# Mutating a helical minibinder against a TetR/AcrR family regulator

Target, a TetR/AcrR family transcriptional regulator from a Saprospiraceae bacterium: MKTVSTISKKQFIINTAADLFKEKGYSGTSIRDLASKVGLEPSSIYSHIKSKEELLSEICLGCAQQFTDGMDEIYVLKISVRKKIKALIGLHLDMAFTYPASVTVFNDEWRHLHEPVLSDFILMRKDYEKKFKRILMEGNNEGKFNFSNPEIVFNIIIKSLSWSYEAVKKYKREDLESELSDFILNALNK

Starting binder, 64 residues: MPRLNRRQRRVIRKRARKFVRRIRRLIRSLRRASPGERRGIFRAIAAEARFFFRRARRLLELLR

Predicted complex (target, then binder):
């Protein structure tokens, strides 16, 4: 009973924290603010969480794991590199439209992470980037893409995809996905 | 619907297990939630469902 109730309230607290961190920034959010928002006394919130740092860790690593899972599902498929890039664009948009607060915190506040979580997060990010760049390079080697510098091209693509967490308030998912897919894939064409 | 190959079944099963686990936790918490918590929990359930079904649909289309 305690375990089930504790787990469910912790997840609600995590989700609420993501909203507050997005709204006020990590540094600008107090535990008292969070307790008030979830309807708990400040002292009672600590029976569910250890610290503000734990909440940031749950948000950032949760997003990192979702991106890792999505990449791993796509990466191993026997499909064209163009289809993989389109699927990765879809992954980023699915995350942004479904978890906009969490993705915002994941992109903007991760530098506040403490060790060892910071190192774990960076390692997960590097692994994701390596796989993304490998798909780009495979496309170039196969003659499906035409670019000179994979590092620069990757950074252009990832920055355009990272912008989507701001764009979800303004544009329809279908329109944003179509425009980003067309823009990115046409830029990669030979 | 229907004719998933072995790879499709493996990928979807893995994703479905994570989804079911998350949803069960959220539904259990709903029984003891205050009115304020209840809205947040319903929102979380809806988000998990939208994400799962959209991701599953994309994967099935890719594995066609």
């Amino acid at each position: 009973m305690k375990t089930v109730s504790t787990i469910s309230k912790k997840q609600f607290i995590i989700n609420t924290a993501a909203d507050l961190f997005k709204e006020k920034g990590y540094s600008g959010t107090s535990i008292r603010d969070l307790a008030s928002k979830v309807g708990l006394e400040p002292s009672s919130i600590y029976s569910h969480i250890k610290s503000k740092e734990e909440l940031l860790s749950e948000i950032c690593l949760g997003c990192a794991q979702q991106f890792t899972d999505g990449m791993d599902e796509i990466y191993v498929l026997k499909i064209s590199v163009r289809k993989k890039i389109k699927a990765l664009i879809g992954l980023h948009l699915d995350m942004a439209f479904t978890y906009p607060a969490s993705v915002t915190v994941f992109n903007d506040e991760w530098r506040h992470l403490h060790e060892p979580v910071l190192s774990d997060f960076i390692l997960m990010r590097k692994d994701y980037e390596k796989k993304f760049k490998r798909i780009l390079m495979e496309g170039n080697n196969e003659g499906k893409f035409n670019f000179s510098n994979p590092e620069i091209v990757f950074n252009i693509i990832i920055k355009s995809l990272s912008w989507s967490y701001e764009a979800v308030k303004k544009y329809k998912r279908e329109d944003l996905e179509s425009e980003l897919s067309d823009f990115i894939l046409n830029a990669l064409n030979k | 619907m229907p004719r998933l190959n072995r790879r499709q079944r493996r990928v979807i099963r893995k994703r479905a297990r994570k989804f079911v686990r998350r949803i069960r936790r959220l539904i259990r918490s709903l029984r003891r939630a205050s009115p304020g918590e209840r809205r947040g929990i319903f929102r979380a359930i809806a988000a998990e469902a939208r994400f799962f079904f959209r991701r599953a649909r994309r994967l099935l289309e890719l594995l066609r």

The site was mostly helical. On the target, Leu91, Met95, Thr98 and Tyr99 offered a packing surface beside acidic Asp94, while Leu77, Ile79 and Ala87 formed a nonpolar patch. The target's Asp69 and Glu73 added negative charge, and its N-terminal helix presented Ile7, Lys9 and Phe12. The binder met this surface with two arginine-rich helices.

All structures and binding effects described here were computed, and none was measured. Each round mutated the working design, meaning the best binder up to that point.

## Round 1: Asn22, Ile51 and Lys58

The binder received asparagine in place of Arg22, isoleucine in place of Phe51 and lysine in place of Arg58. Arg22 had grazed target Gln66, and Phe51 had rested against target Asp94, Met95, Thr98 and Tyr99. Arg58 had formed salt bridges with target Asp94 and Glu177.

When these mutations were introduced, predicted binding declined sharply. No reliable complex emerged. Losing the broad aromatic ring was a plausible cause, although this round could not separate the three changes.

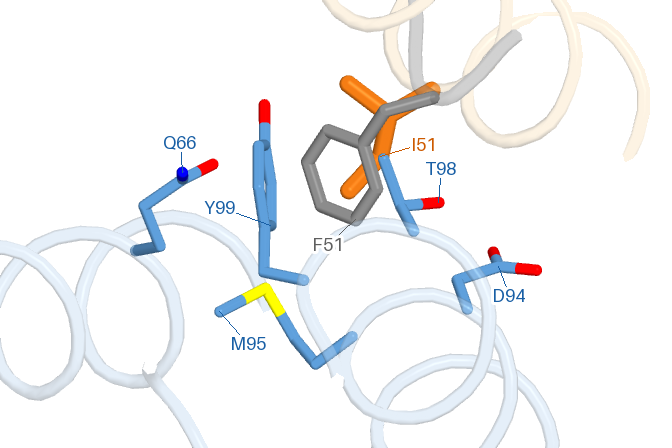
Isoleucine (orange) in place of Phe51 (gray), with target Gln66, Asp94, Met95, Thr98 and Tyr99 in blue. Only one of the repeated predictions is pictured each time, with dashes for its possible hydrogen bonds; a bond that most other predictions lack is treated as absent in the text.

## Round 2: Met15

Methionine went in place of binder Arg15, which had formed a salt bridge with target Glu73.

The mutation seemed to hurt predicted binding, and the binder's placement became uncertain. Methionine is long but uncharged, so the likely cost was the lost pairing with this acidic stretch.

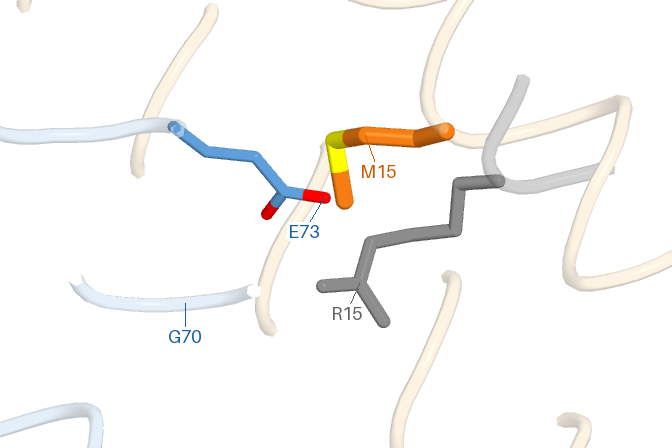
Methionine in place of Arg15, with target Gly70 and Glu73.

## Round 3: Ala51

Alanine was put in place of binder Phe51, whose ring had lain against target Asp94, Met95, Thr98 and Tyr99.

Predicted affinity was severely compromised, with no dependable binding mode. This single mutation showed that the position mattered, presumably because a methyl group cannot cover the surface that a phenyl ring buries.

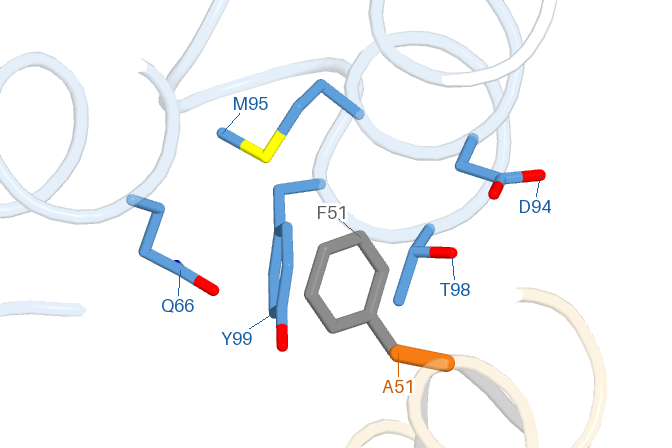
Alanine in place of Phe51, with target Asp94, Met95, Thr98 and Tyr99.

## Round 4: Trp32 and Asp54

Two changes were made to the binder: tryptophan in place of Arg32 and aspartate in place of Arg54. Arg32 had brushed target Ser5, while Arg54 had touched target Asp94 and the like-charged Arg173.

The computed outcome for binding was essentially no change, and neither mutation was kept. Trp32 only skimmed target Lys9, and Asp54 found no lasting partner. Binder Arg58 lost its bridge to target Glu177, which may have offset any relief from charge repulsion.

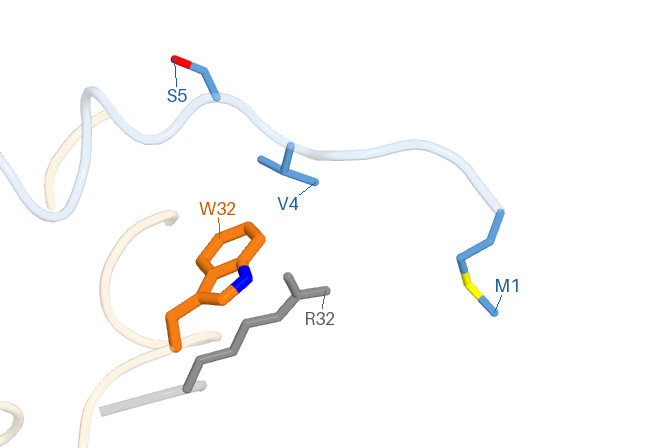
Tryptophan in place of Arg32, with target Met1, Val4 and Ser5.

## Round 5: Glu15, Pro26 and Met37

This round evaluated glutamate in place of Arg15, proline in place of Leu26 and methionine in place of Glu37. Arg15 had paired with target Glu73, and Leu26 had grazed target Gln11. Glu37 had bridged to target Lys9 and touched target Phe12.

The resulting binder was predicted to be looser than the working design and could not be placed with confidence. Each mutation had a possible cost: Glu15 could repel the target's acids, proline disrupts helices, and methionine cannot form a salt bridge.

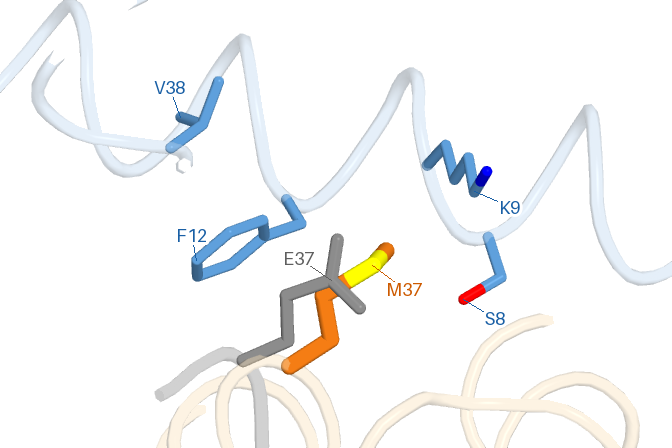
Methionine in place of Glu37, with target Ser8, Lys9 and Phe12.

## Round 6: Glu8

Glutamate went in place of binder Gln8, which had made no consistent contact with the target.

Modelled in the complex, the variant was seemingly a stronger binder, and it became the working design. Glu8 lay against target Leu77. Binder Arg7, Arg15 and Leu62 gained packing with target Val76, Glu73 and Lys83, respectively, while binder Leu63 eased away from target Leu77. The negative charge may have suited nearby target Lys78, although no salt bridge appeared.

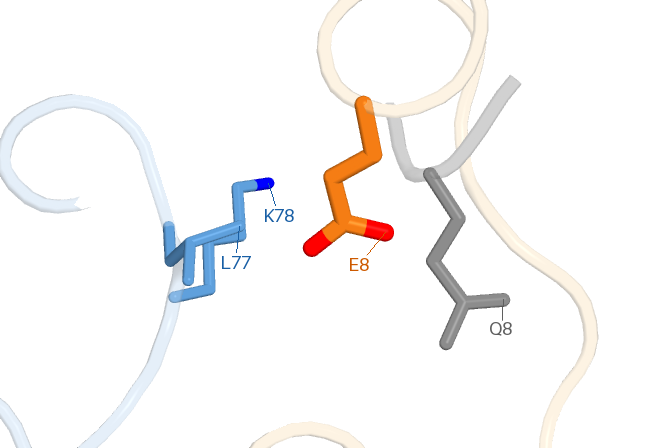
Glutamate in place of Gln8, with the old binder laid onto the new pose beside target Leu77 and Lys78.

## Round 7: Trp51 and Gln62

The binder received tryptophan in place of Phe51 and glutamine in place of Leu62. Phe51 had occupied the patch around target Met95, and Leu62 had nestled against target Ile79, Lys83 and Ala87.

When the pair was introduced, predicted binding declined. Trp51 retained the old ring's partners and added target Gln66, whereas Gln62 kept only target Ala87. A polar amide probably suited that patch poorly, though the larger ring could also have contributed.

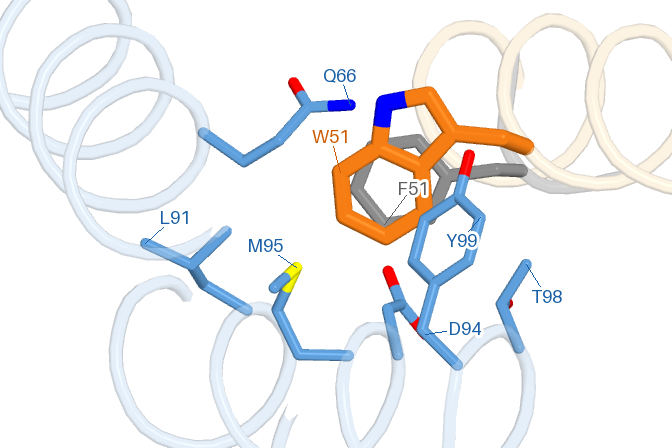
Tryptophan in place of Phe51, with target Gln66, Leu91, Asp94, Met95, Thr98 and Tyr99.

## Round 8: Val41, Gln54 and Ala59

The mutations were valine in place of Ile41, glutamine in place of Arg54 and alanine in place of Leu59. Ile41 had skimmed target Ser8, Arg54 had touched target Asp94 and Arg173, and Leu59 had leaned on target Leu77.

The combination seemed to hurt modelled binding badly, leaving no trustworthy arrangement to inspect. Since Arg54 had been replaced without net cost in round 4, shortening Leu59 was a reasonable but unproven suspect.

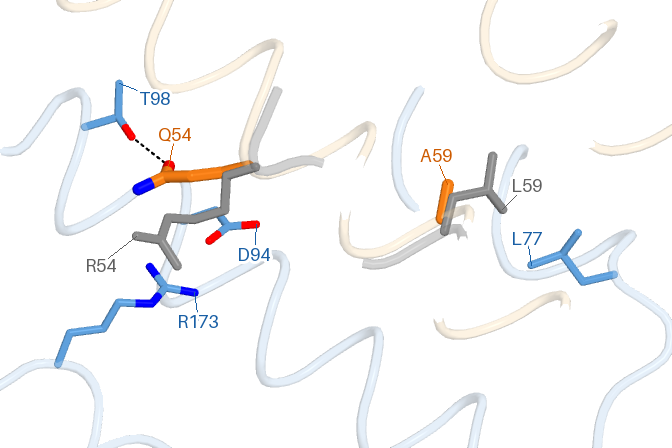
Glutamine in place of Arg54 and alanine in place of Leu59, with target Leu77, Asp94, Thr98 and Arg173.

## Round 9: Lys37 and His51

Lysine went in place of Glu37, the binder's salt-bridge partner for target Lys9, and histidine in place of Phe51, which had covered target Met95 and its neighbours.

Expected affinity was heavily compromised, and the complex was poorly defined. The charge reversal probably set lysine against lysine, while histidine offered a smaller, more polar ring. Either could have accounted for the loss.

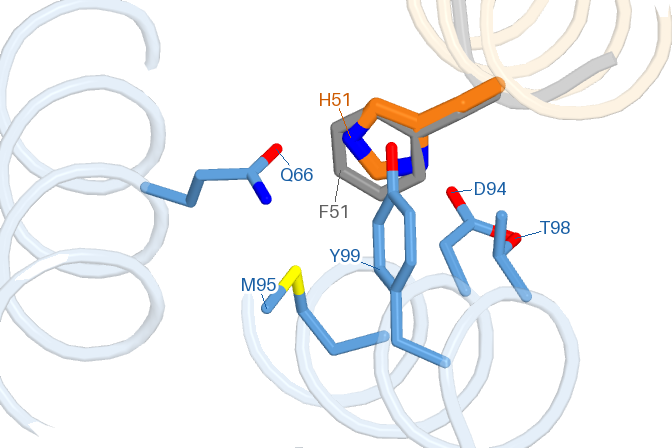
Histidine in place of Phe51, with target Asp94, Met95, Thr98 and Tyr99.

## Round 10: Gln25, Gln48 and Ser55

The binder was changed to carry glutamine in place of both Arg25 and Glu48, and serine in place of Arg55. Arg25 had touched target Ile7, and Glu48 had only just reached target Tyr99. Arg55 had lain along target Leu91 while bridging to target Asp94.

The predicted outcome for binding was a steep decline, with no credible placement. Serine has neither arginine's reach nor its charge, making position 55 a likely contributor, although it was never tested alone.

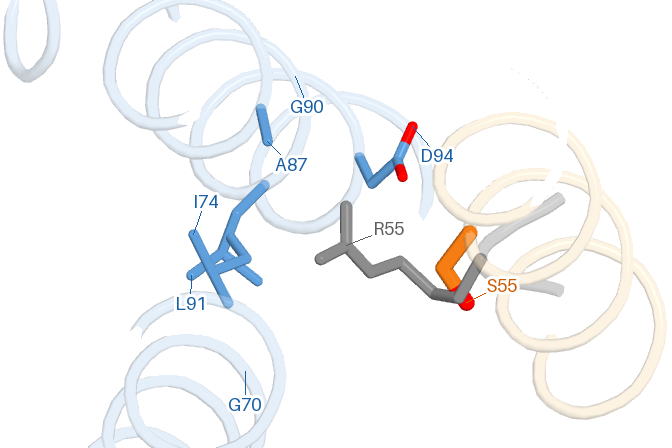
Serine in place of Arg55, with target Ile74, Ala87, Leu91 and Asp94.

## Round 11: Asp48 and Arg56

Under evaluation were aspartate in place of Glu48 and arginine in place of Ala56. Glu48 had brushed target Tyr99, and Ala56 had lacked a regular partner.

The resulting binder was predicted to be much tighter than the working design, and both mutations were carried forward. Asp48 hydrogen-bonded to target Tyr99, and Arg56 formed a salt bridge with target Glu73. Binder Arg15 also gained a hydrogen bond to target Gln66. The shorter acid may have been better positioned, while arginine could reach a charge beyond alanine's range. Their separate contributions remained unknown.

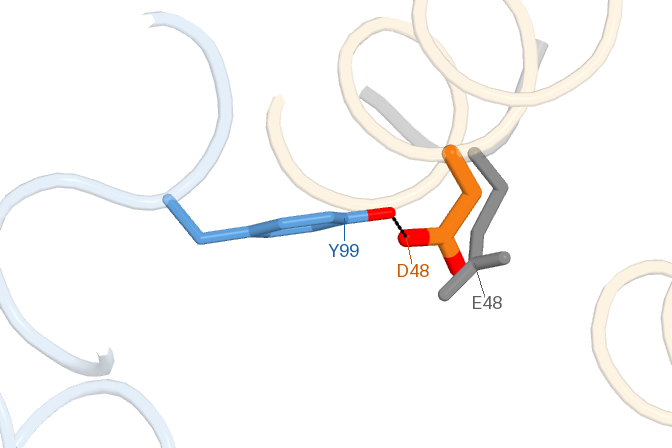
Aspartate in place of Glu48, with target Tyr99.

## Round 12: Glu32, Ala59 and Val63

The binder received glutamate in place of Arg32, alanine in place of Leu59 and valine in place of Leu63. Arg32 had grazed target Ser5. Leu59 had rested on target Leu77, which binder Leu63 scarcely reached.

The modelled variant was seemingly a far weaker binder. Glu32 met target Val4 and Ser5, and Val63 met target Leu77, but Ala59 hardly touched that leucine. Binder Arg56 also lost its bridge to target Glu73. As in round 8, the result suggested that position 59 needed bulk, which new contacts at the edges did not replace.

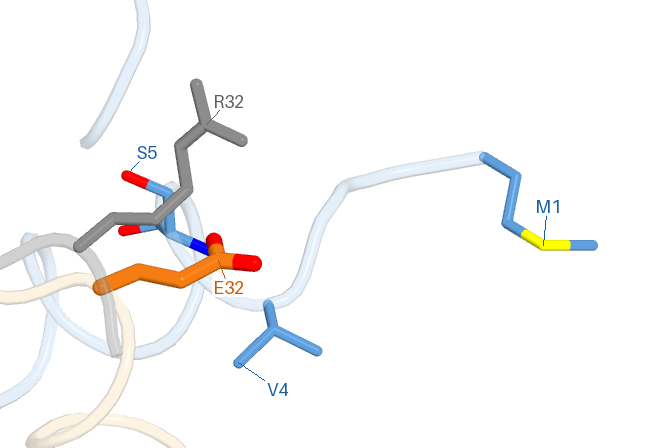
Glutamate in place of Arg32, with target Met1, Val4 and Ser5.

## Round 13: Ala25, Gly26 and Tyr32

The mutations were alanine in place of Arg25, glycine in place of Leu26 and tyrosine in place of Arg32. The old side chains had touched target Ile7, Gln11 and, faintly, Ser5, respectively.

When these were introduced, predicted binding held about steady, and the working design stayed as it was. None of the new residues made lasting target contact, and binder Arg54 and Arg58 lost some packing. This stretch of the first helix apparently contributed little.

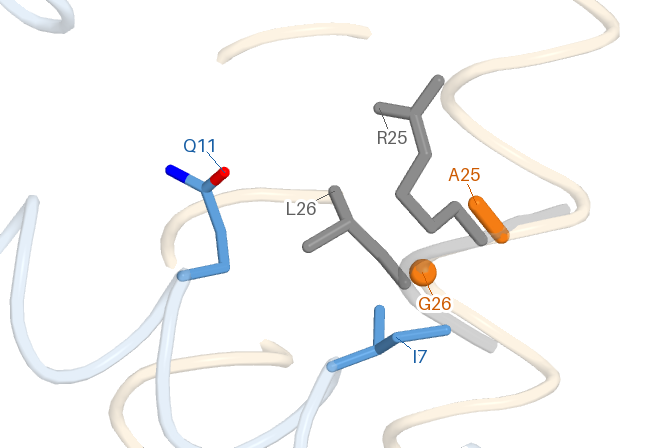
Alanine in place of Arg25 and glycine in place of Leu26, with target Ile7 and Gln11.

## Round 14: Trp11, Tyr54 and Met62

Tryptophan went in place of Val11, tyrosine in place of Arg54 and methionine in place of Leu62. Val11 had fitted against target Asp72, Glu73 and Val76, and Arg54 against target Asp94 and Arg173. Leu62 had contacted target Ile79, Lys83 and Ala87.

The set seemed to hurt computed binding greatly, and no convincing complex formed. Tryptophan may have crowded a space suited to valine, but there were no dependable contacts to identify the cause.

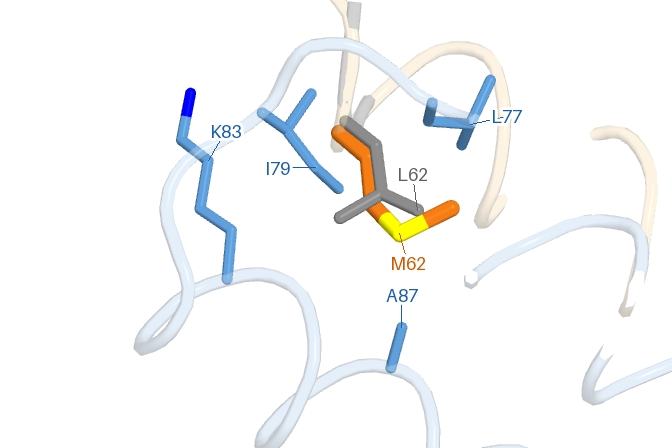
Methionine in place of Leu62, with target Leu77, Ile79, Lys83 and Ala87.

## Round 15: Ser40, Thr44 and Thr49

The binder received serine in place of Gly40 and threonine in place of both Ala44 and Ala49. Gly40 had skimmed target Phe12, Ala44 had grazed target Asn15, and Ala49 had made no sustained contact.

Predicted affinity was improved, and all three mutations were kept. Ser40 and Thr44 both hydrogen-bonded to target Asn15, and Ser40 also sat against target Phe12. Binder Glu37 gained a hydrogen bond to target Ser8. Small hydroxyl side chains plausibly closed a gap to the target's N-terminal helix. Thr49 had no steady partner, so contacts did not explain any part it played.

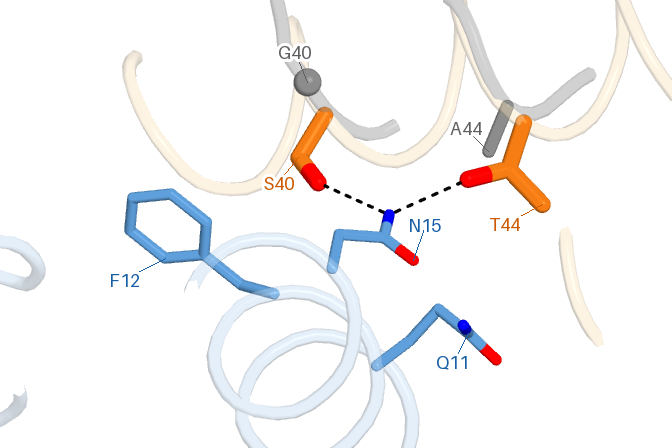
Serine in place of Gly40 and threonine in place of Ala44, with target Gln11, Phe12 and Asn15.

## The final design

The best design overall came from round 15: MPRLNRRERRVIRKRARKFVRRIRRLIRSLRRASPGERRSIFRTIAADTRFFFRRRRRLLELLR

It carried Glu8, Ser40, Thr44, Asp48, Thr49 and Arg56. Its interface was confidently modelled, and it was predicted to bind far better than the starting binder.

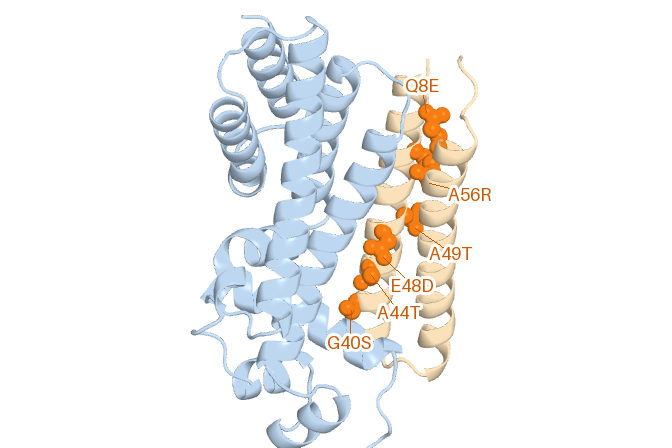
The whole final complex, with the target pale blue, the binder pale orange and side chains that differ from the start as orange spheres.

## What the predictions favored

The clearest preferences, each supported by a single mutation, were binder Phe51 on the target's Met95 and Tyr99 surface, binder Arg15 facing target Glu73, and binder Glu8 beside target Leu77 and Lys78.

Evidence from grouped mutations was less direct. It favored leucines at binder positions 59 and 62 against the target's nonpolar patch, and arginines at 55 and 56 toward target Asp94 and Glu73. It also favored binder Asp48 toward target Tyr99, an acid at binder position 37 toward target Lys9, and small hydroxyl side chains at binder positions 40 and 44 toward target Asn15.

Binder positions 25, 26, 32 and 54 tolerated some replacements without gain. Predicted binding suffered in designs that replaced the binder's Phe51, shortened Leu59, made position 62 polar, or removed or reversed the charges at 15, 37 or 55. Proline within the first helix and a bulky ring at binder position 11 also looked best avoided, though neither was tested alone.